# Fitting a minibinder to a PIN domain

This site on a PIN domain-containing protein from the Terrabacteria group mixes oily, polar and charged side chains. A binder must cover the oily ones without stranding the others away from water or a bonding partner. The candidate here is a 75-residue minibinder that faces the site with a loop and two helices. All structures and binding outcomes below are computed, not measured.

Target sequence: MNAGEVTRCFVDSNIWLYRFILNSSEPSAVQKQQIATTVTSQENLLVSTQVINEVCANLIRKAGFDNSQIQNLIEDFSEGCEILPVSLETLQYAVKLRSHYLFSFWDSLIVASAVLGQASILYSEDMQNGLMIENFLEIVNPFVEPKT

Starting binder: RKRKSGRRLMKAALQHLINQMREMLKEGDEEENAIIHSGLVFQAQRFIDEEEYTDEELEAMTSSELVDVLLELAQ

The predicted pose of the binder on its target:
């Protein structure tokens, strides 16, 4: 990046959940949790309201979060991230993306949000690692080990 | 005064995670608990002010001590 430019990273809900909940049935759960914590501690993070909705719903269901905990979590997101709306423009662009890429509808909304938020990186486990969208957004699965 | 907000502490979620790790320590064997201990050290080194505890001091703590320090931070 040139001097004065910053990397804008959109972080999908599955990355946040790896940070917040250990899946004791997964052999690498602690290592994935540590990677997710590192990714989500960067500057210039973006999320959408869809990401926040998905995280909150999962914490309620899987971890028994009450309303006070959810309120505090949303406040934490607002302090640490730029929060993007899921607008009519987001919906329309997501549909266009499905014409060119093999995304589920929900994944197409995440990608559309990241593109419209001008992210250069989308962190997600559930999408194809290394896929370039519109020649400027790279989808990165942070849990994929690099080849040595 | 703890003004390093750039660390992205996420207190409610940290509290849940540390409580979960404490419960896992009750059921784990020696190898599993060493992995959990390394996870607790990671969280502590990430979020505890170095003026409170150095990285070396945190590495020397037991899992029980790390749980106590981290839960105090997450209050």
């Amino acid at each position: 990046m040139n001097a004065g430019e910053v990397t804008r990273c959109f972080v999908d809900s599955n990355i946040w959940l790896y940070r917040f909940i250990l899946n004791s049935s997964e052999p690498s759960a602690v290592q994935k949790q540590q990677i997710a914590t590192t990714v989500t501690s960067q500057e210039n993070l973006l999320v959408s309201t869809q990401v926040i909705n998905e995280v909150c719903a999962n914490l309620i269901r899987k971890a028994g979060f009450d309303n006070s905990q959810i309120q505090n979590l949303i406040e934490d997101f607002s302090e640490g991230c730029e929060i993007l709306p899921v607008s009519l423009e987001t919906l329309q662009y997501a549909v266009k993306l499905r014409s060119h890429y093999l995304f589920s509808f929900w994944d197409s909304l995440i990608v559309a949000s990241a593109v419209l938020g001008q992210a250069s990186i989308l962190y997600s486990e559930d999408m194809q690692n290394g896929l370039m969208i519109e020649n400027f957004l790279e989808i990165v699965n942070p849990f994929v080990e690099p080849k040595t | 005064r703890k003004r390093k907000s750039g660390r992205r502490l996420m207190k409610a979620a940290l509290q849940h995670l540390i409580n979960q790790m404490r419960e896992m320590l009750k059921e784990g064997d020696e190898e599993e608990n060493a992995i959990i201990h390394s996870g607790l050290v990671f969280q502590a080194q990430r979020f505890i002010d170095e003026e409170e505890y150095t990285d070396e001091e945190l590495e020397a703590m037991t899992s029980s001590e790390l749980v106590d320090v981290l839960l105090e931070l997450a209050q």

Each mutant is made from the running best, initially this starting binder, and compared with it.

## Gln20Leu and Met24Val

Q: In the binder's first helix, Gln20 touches target Leu22 and hydrogen-bonds to its backbone, while Met24 lies against target Leu22 and Ser24. What happens with leucine and valine in their places?

A: Computed binding drops sharply, and no reliable bound arrangement emerges. Leucine's side chain cannot form the hydrogen bond and valine has less reach than methionine, so either change could be responsible.

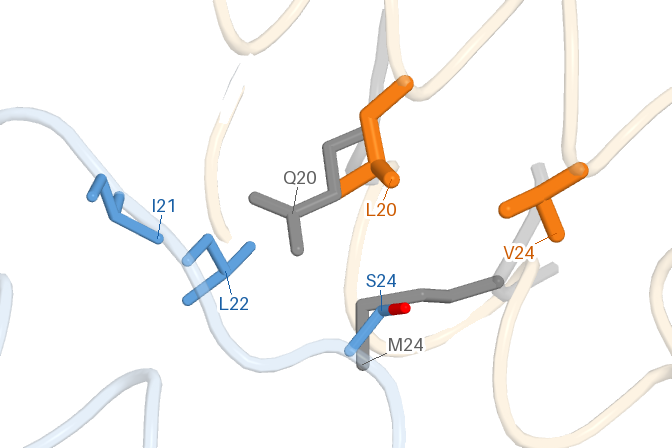
Gln20Leu and Met24Val, with old side chains in gray, new ones in orange, and target Ile21, Leu22 and Ser24 in blue. Here and below, any dashes link polar atoms that lie close in one sampled model; only those that persist from model to model count as bonds in the text.

## Met10Gln

Q: Met10, in the binder's loop, nestles among target Arg19, Phe20, Asp76 and Phe77. How does glutamine fare there?

A: The result is a predicted loss. Gln10 keeps only target Phe20 and Asp76, and binder Arg8 loses its salt bridge to target Glu43. A polar amide probably suits these aromatic surroundings less well than methionine does.

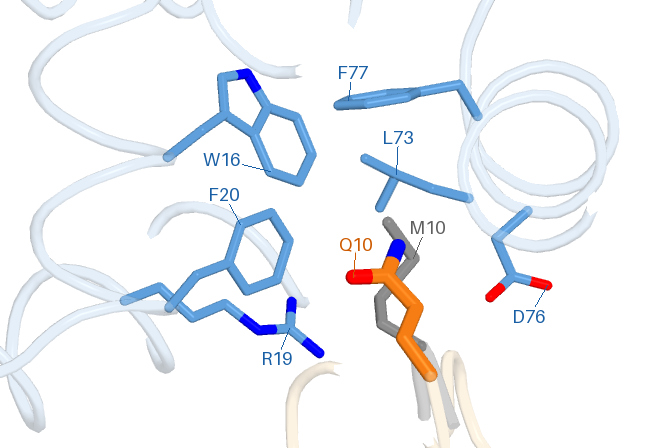
Met10Gln among target Arg19, Phe20, Asp76 and Phe77.

## Ala13Ile

Q: Ala13, in the binder's first helix, rests on target Phe20. What does the larger isoleucine do?

A: Computed binding goes far down, although Ile13 reaches target Leu59, Phe65 and Leu73 as well as Phe20. The added contacts do not explain the loss, but the extra bulk may keep the helix from seating closely.

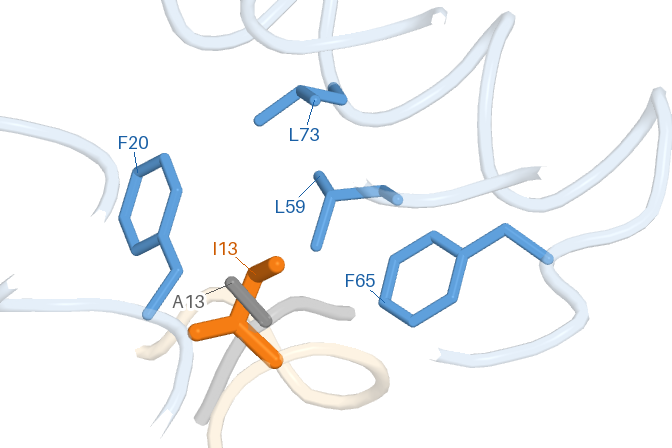
Ala13Ile with target Phe20, Leu59, Phe65 and Leu73.

## Arg8Tyr and Leu17Asp

Q: Binder Arg8, in the loop, forms a salt bridge with target Glu43 and hydrogen bonds with Arg19 and Gly80. Binder Leu17, in the first helix, touches target Leu22 and Gln33. What if they become tyrosine and aspartate?

A: A large predicted loss follows, and the binder's placement becomes uncertain. Removing the salt bridge could matter, as could putting a charge beside a leucine, but this mutant cannot separate the two.

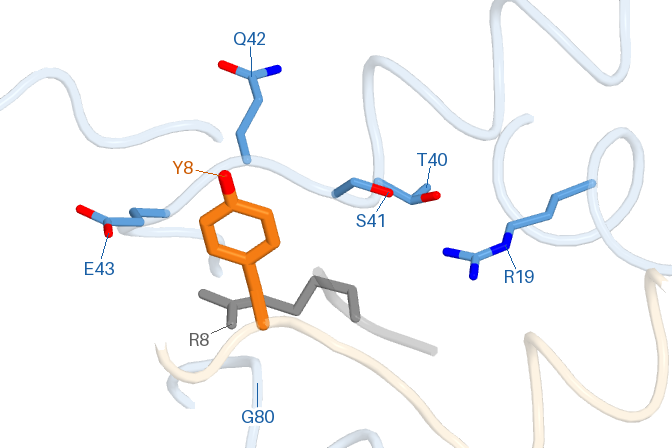
Arg8Tyr near target Arg19, Ser41, Glu43 and Gly80.

## Ala13Val and Gln20Glu

Q: Binder Ala13 meets target Phe20, and binder Gln20 bonds to the backbone of target Leu22. How do valine and glutamate compare?

A: Computed binding falls steeply. Val13 touches target Phe20 and Phe65, while Glu20 only grazes Leu22. Charged glutamate cannot donate a hydrogen bond as glutamine can, and valine may crowd its neighbors; both could contribute.

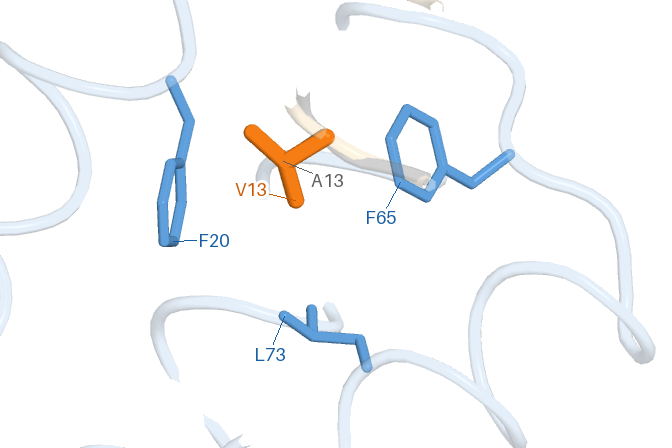
Ala13Val with target Phe20, Phe65 and Leu73.

## Ala13Leu

Q: Leucine suits a helix better than valine or isoleucine does. What happens when it replaces binder Ala13 against target Phe20?

A: The predicted loss is again large. Leu13 contacts target Phe20, Phe65 and Leu73. Every larger residue tried here accompanies a loss, which suggests that space matters more than helix preference.

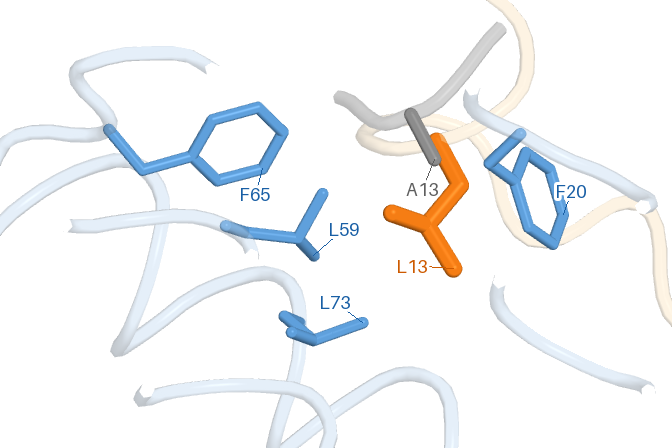
Ala13Leu beside target Phe20, Leu59, Phe65 and Leu73.

## Phe42Gln

Q: Phe42, in the binder's second helix, lies across target Gln34 and Thr37. What comes of changing it to glutamine?

A: Computed binding goes up, and this mutant becomes the running best. Gln42 still touches target Gln34. Nearby, binder Arg46 now hydrogen-bonds to target Thr38 and meets Ser41, while binder Lys4 gains a salt bridge to target Glu43. Removing the ring may let the helix settle against this polar stretch.

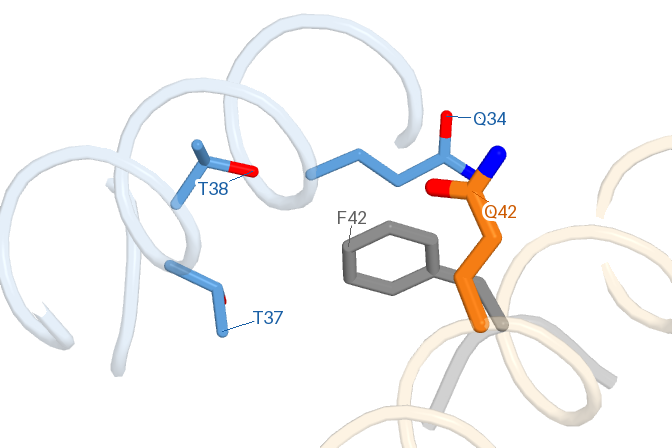
Phe42Gln with target Gln34, Thr37 and Thr38.

## Met10Gln alongside Gln42

Q: With Phe42Gln carried forward, binder Met10 still contacts target Arg19, Phe20, Asp76 and Phe77. What does glutamine do in this setting?

A: It brings a large predicted loss. Gln10 hydrogen-bonds to target Arg19 but leaves the aromatic rings, and binder Arg8 loses its backbone bond to Arg19. The new bond apparently cannot make up for the lost nonpolar packing.

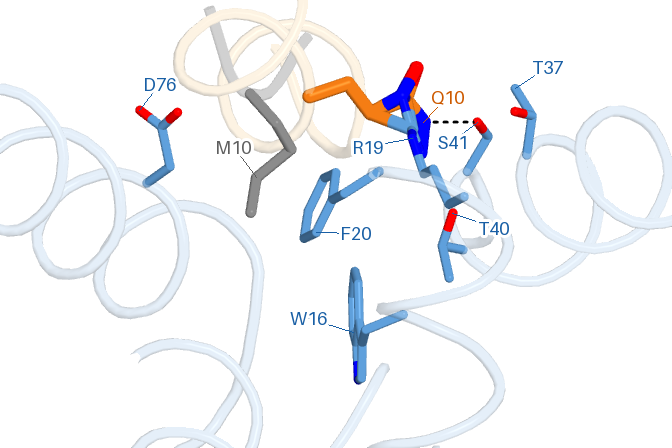
Met10Gln with target Trp16, Arg19, Phe20 and Asp76.

## Gln20Met

Q: Binder Gln20 both touches target Leu22 and bonds to its backbone. How does methionine, of similar length, perform?

A: Computed binding goes down. Met20 stays against Leu22, but the hydrogen bond is gone. Because this change comes alone, it suggests that the amide contributes something beyond filling space.

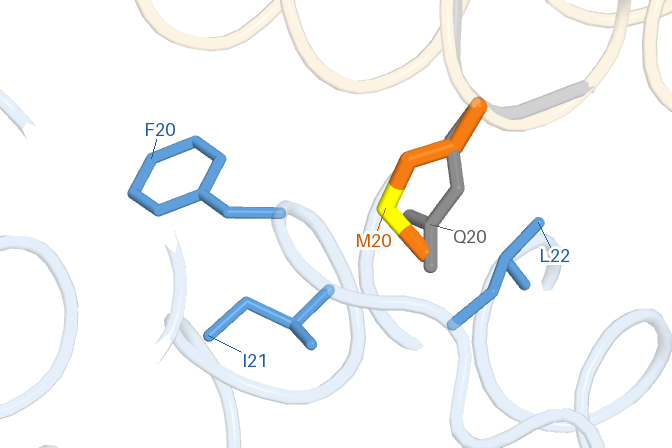
Gln20Met beside target Phe20, Ile21 and Leu22.

## Met10Arg

Q: Binder Met10 has both acidic Asp76 and basic Arg19 among its target neighbors, along with Phe20 and Phe77. What if it becomes arginine?

A: Computed binding goes down a long way. The binder shifts, and Arg10 only brushes target Arg19, Ser41 and Asp76. The aromatic patch probably accommodates a charge poorly, and Arg19 may repel it.

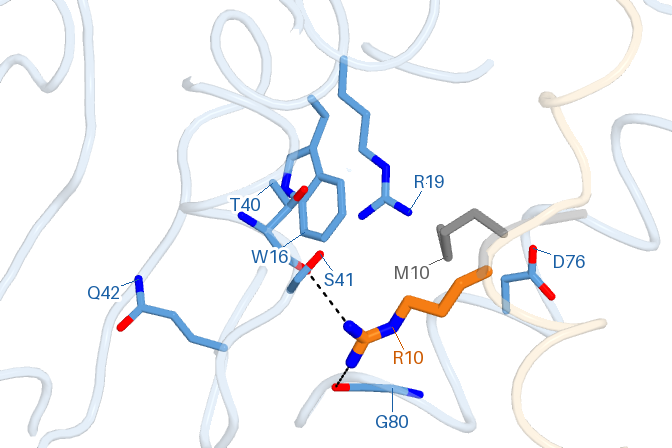
Met10Arg near target Trp16, Arg19, Ser41 and Asp76.

## Lys11Tyr and Ser38Tyr

Q: Binder Lys11, in the first helix, bonds through its backbone to target Asp76, and binder Ser38, in the second, skims target Gln34. What does tyrosine at both positions do?

A: The pair gives a predicted loss. Tyr11 keeps the backbone bond and Tyr38 leans on Gln34, but binder Arg8 loses hydrogen bonds and Lys4 its salt bridge. A disturbed loop may be the cost, though neither change can be singled out.

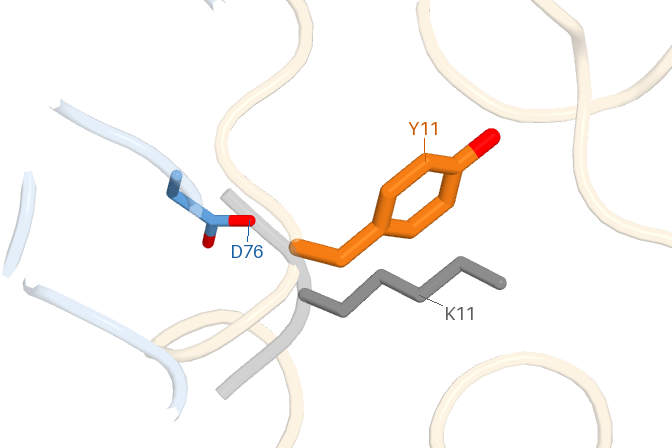
Lys11Tyr with target Asp76.

## Arg7Lys

Q: Arg7, in the binder's loop, has no lasting contact with the target. What is the effect of lysine?

A: Computed binding holds about level, and the change is not kept. Lys7 makes only glancing contact with target Asp76, Glu79 and Gly80. Exchanging positive side chains at a loosely engaged position plausibly alters little.

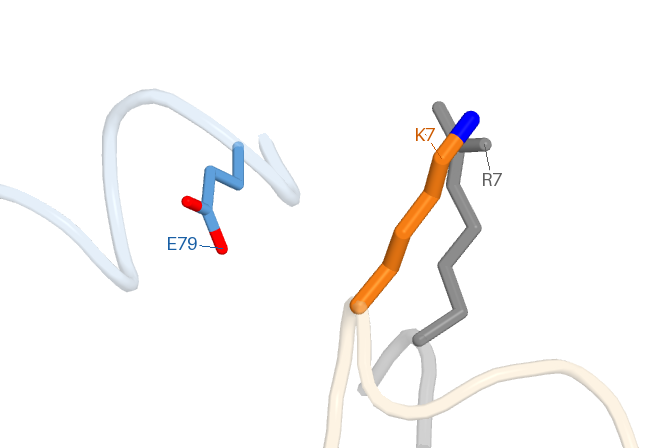
Arg7Lys near target Glu79.

## Leu9Val

Q: Leu9, also in the binder's loop, only just reaches target Arg19. How does the shorter valine fare?

A: It yields a predicted gain and joins Gln42 in the running best. Val9 itself still hardly meets Arg19, but binder Met10 now reaches target Trp16, and binder Arg7 takes over from Lys4 in pairing with target Glu43. Valine favors an extended backbone, so it may help by shaping the loop.

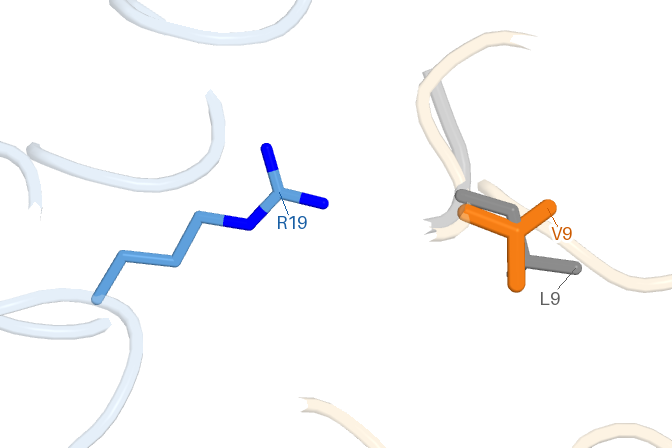
Leu9Val beside target Arg19.

## Leu17Glu

Q: Binder Leu17 sits against target Leu22 and Gln33. What happens when glutamate takes its place?

A: Computed binding drops heavily. Glu17 forms a salt bridge with target Arg19 and touches Phe20, but it leaves Leu22 and Gln33, and binder Arg8 loses its bonds to target Arg19 and Glu43. This position seems to need a nonpolar side chain, which also fits the earlier aspartate mutant.

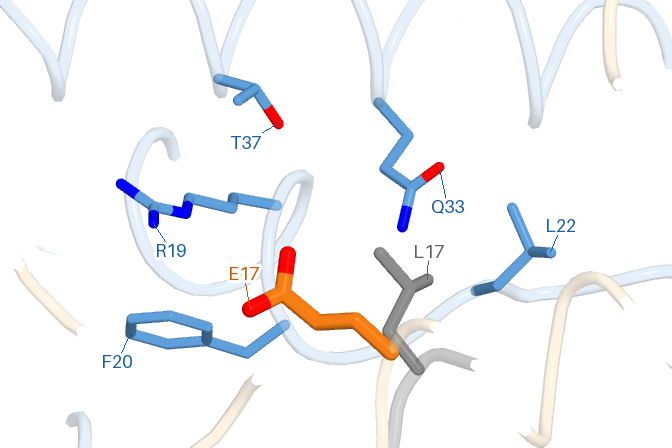
Leu17Glu among target Arg19, Phe20, Leu22 and Gln33.

## His16Tyr and Arg46Phe

Q: Binder His16, in the first helix, contacts target Ala63 and Phe65, and binder Arg46, in the second, contacts target Ser41. What if they become tyrosine and phenylalanine?

A: Computed binding rises, and both changes enter the running best. Tyr16 keeps histidine's partners, Phe46 spreads over target Thr37, Thr38 and Ser41, and binder Gln43 hydrogen-bonds to target Gln33. Broader coverage by the rings may be the reason, with the credit belonging to the pair.

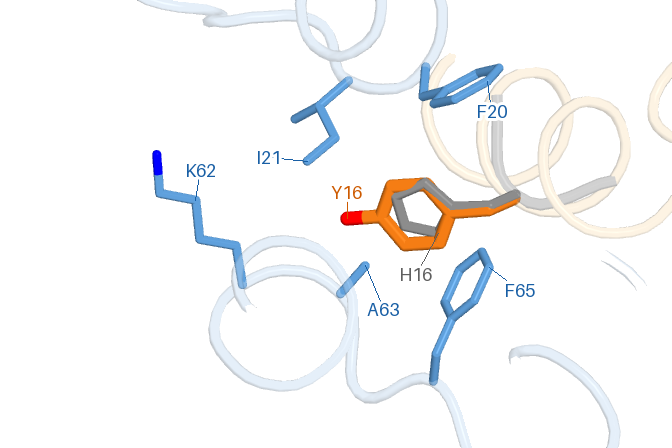
His16Tyr with target Lys62, Ala63 and Phe65.

## Gly6Tyr

Q: Gly6, in the binder's loop, makes no persistent target contact. What does tyrosine do there?

A: The predicted loss is large. Tyr6 finds no steady partner either, so its own contacts offer no explanation. Binder Gln43 loses its bond to target Gln33, and binder Phe46 leaves target Thr37. Perhaps the loop needs glycine's backbone freedom.

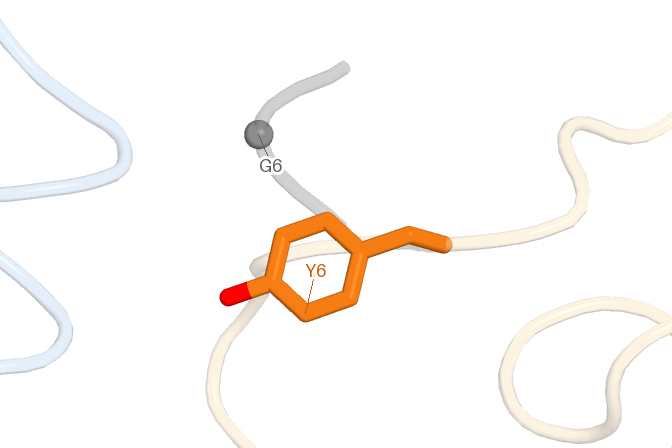
Gly6Tyr, with the old binder laid onto the new pose and no target residue near enough to draw.

## Phe46Gln

Q: Binder Phe46 covers target Thr37, Thr38 and Ser41. How does glutamine fare against these hydroxyl-bearing residues?

A: Computed binding declines. Gln46 hydrogen-bonds to Ser41 but gives up the wider packing. Threonines also carry methyl groups, so a ring lying across them may be worth more than an exposed hydrogen bond.

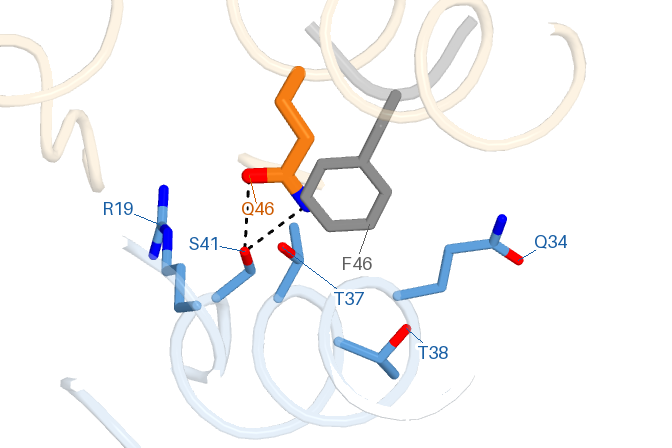
Phe46Gln with target Thr37, Thr38 and Ser41.

## What this target wants from a binder

The best design overall carries Leu9Val, His16Tyr, Phe42Gln and Arg46Phe. Its computed binding is far above that of the start, and its interface is modelled with confidence.

Final binder: RKRKSGRRVMKAALQYLINQMREMLKEGDEEENAIIHSGLVQQAQFFIDEEEYTDEELEAMTSSELVDVLLELAQ

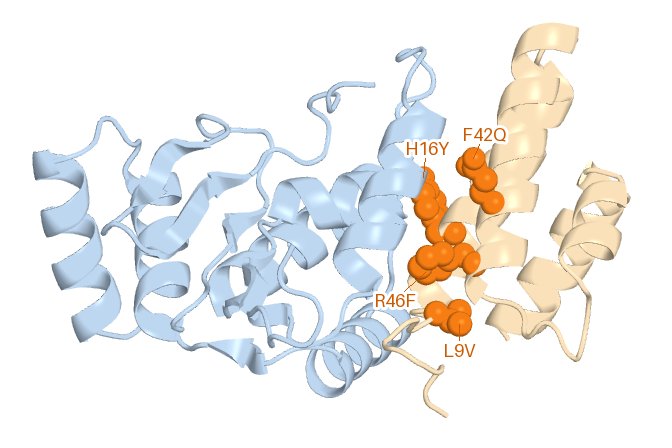
The final complex, with the target in pale blue, the binder in pale orange and side chains that differ from the start as orange spheres.

In the binder's loop, the predictions favor nonpolar Met10 against target Trp16, Phe20 and Phe77. Next to it, Arg8 and Val9 both bond through their backbones to target Arg19 in the final design. Glycine is preferred to tyrosine at position 6, even without a target contact.

Along the first helix, they favor small Ala13 against target Phe20, oily Leu17 beside target Leu22, and the Gln20 amide bonded to that leucine's backbone. Along the second, they favor polar Gln42 by target Gln34 and aromatic Phe46 over target Thr37 and Thr38. Binder Tyr16 rests on target Ala63 and Phe65, though its separate value is untested.

The predictions argue against bulk at binder position 13, polar or charged groups at 10, acids at 17 and removal of the amide at 20. On this surface, an added contact or salt bridge can accompany a predicted loss, especially when it displaces packing already in place.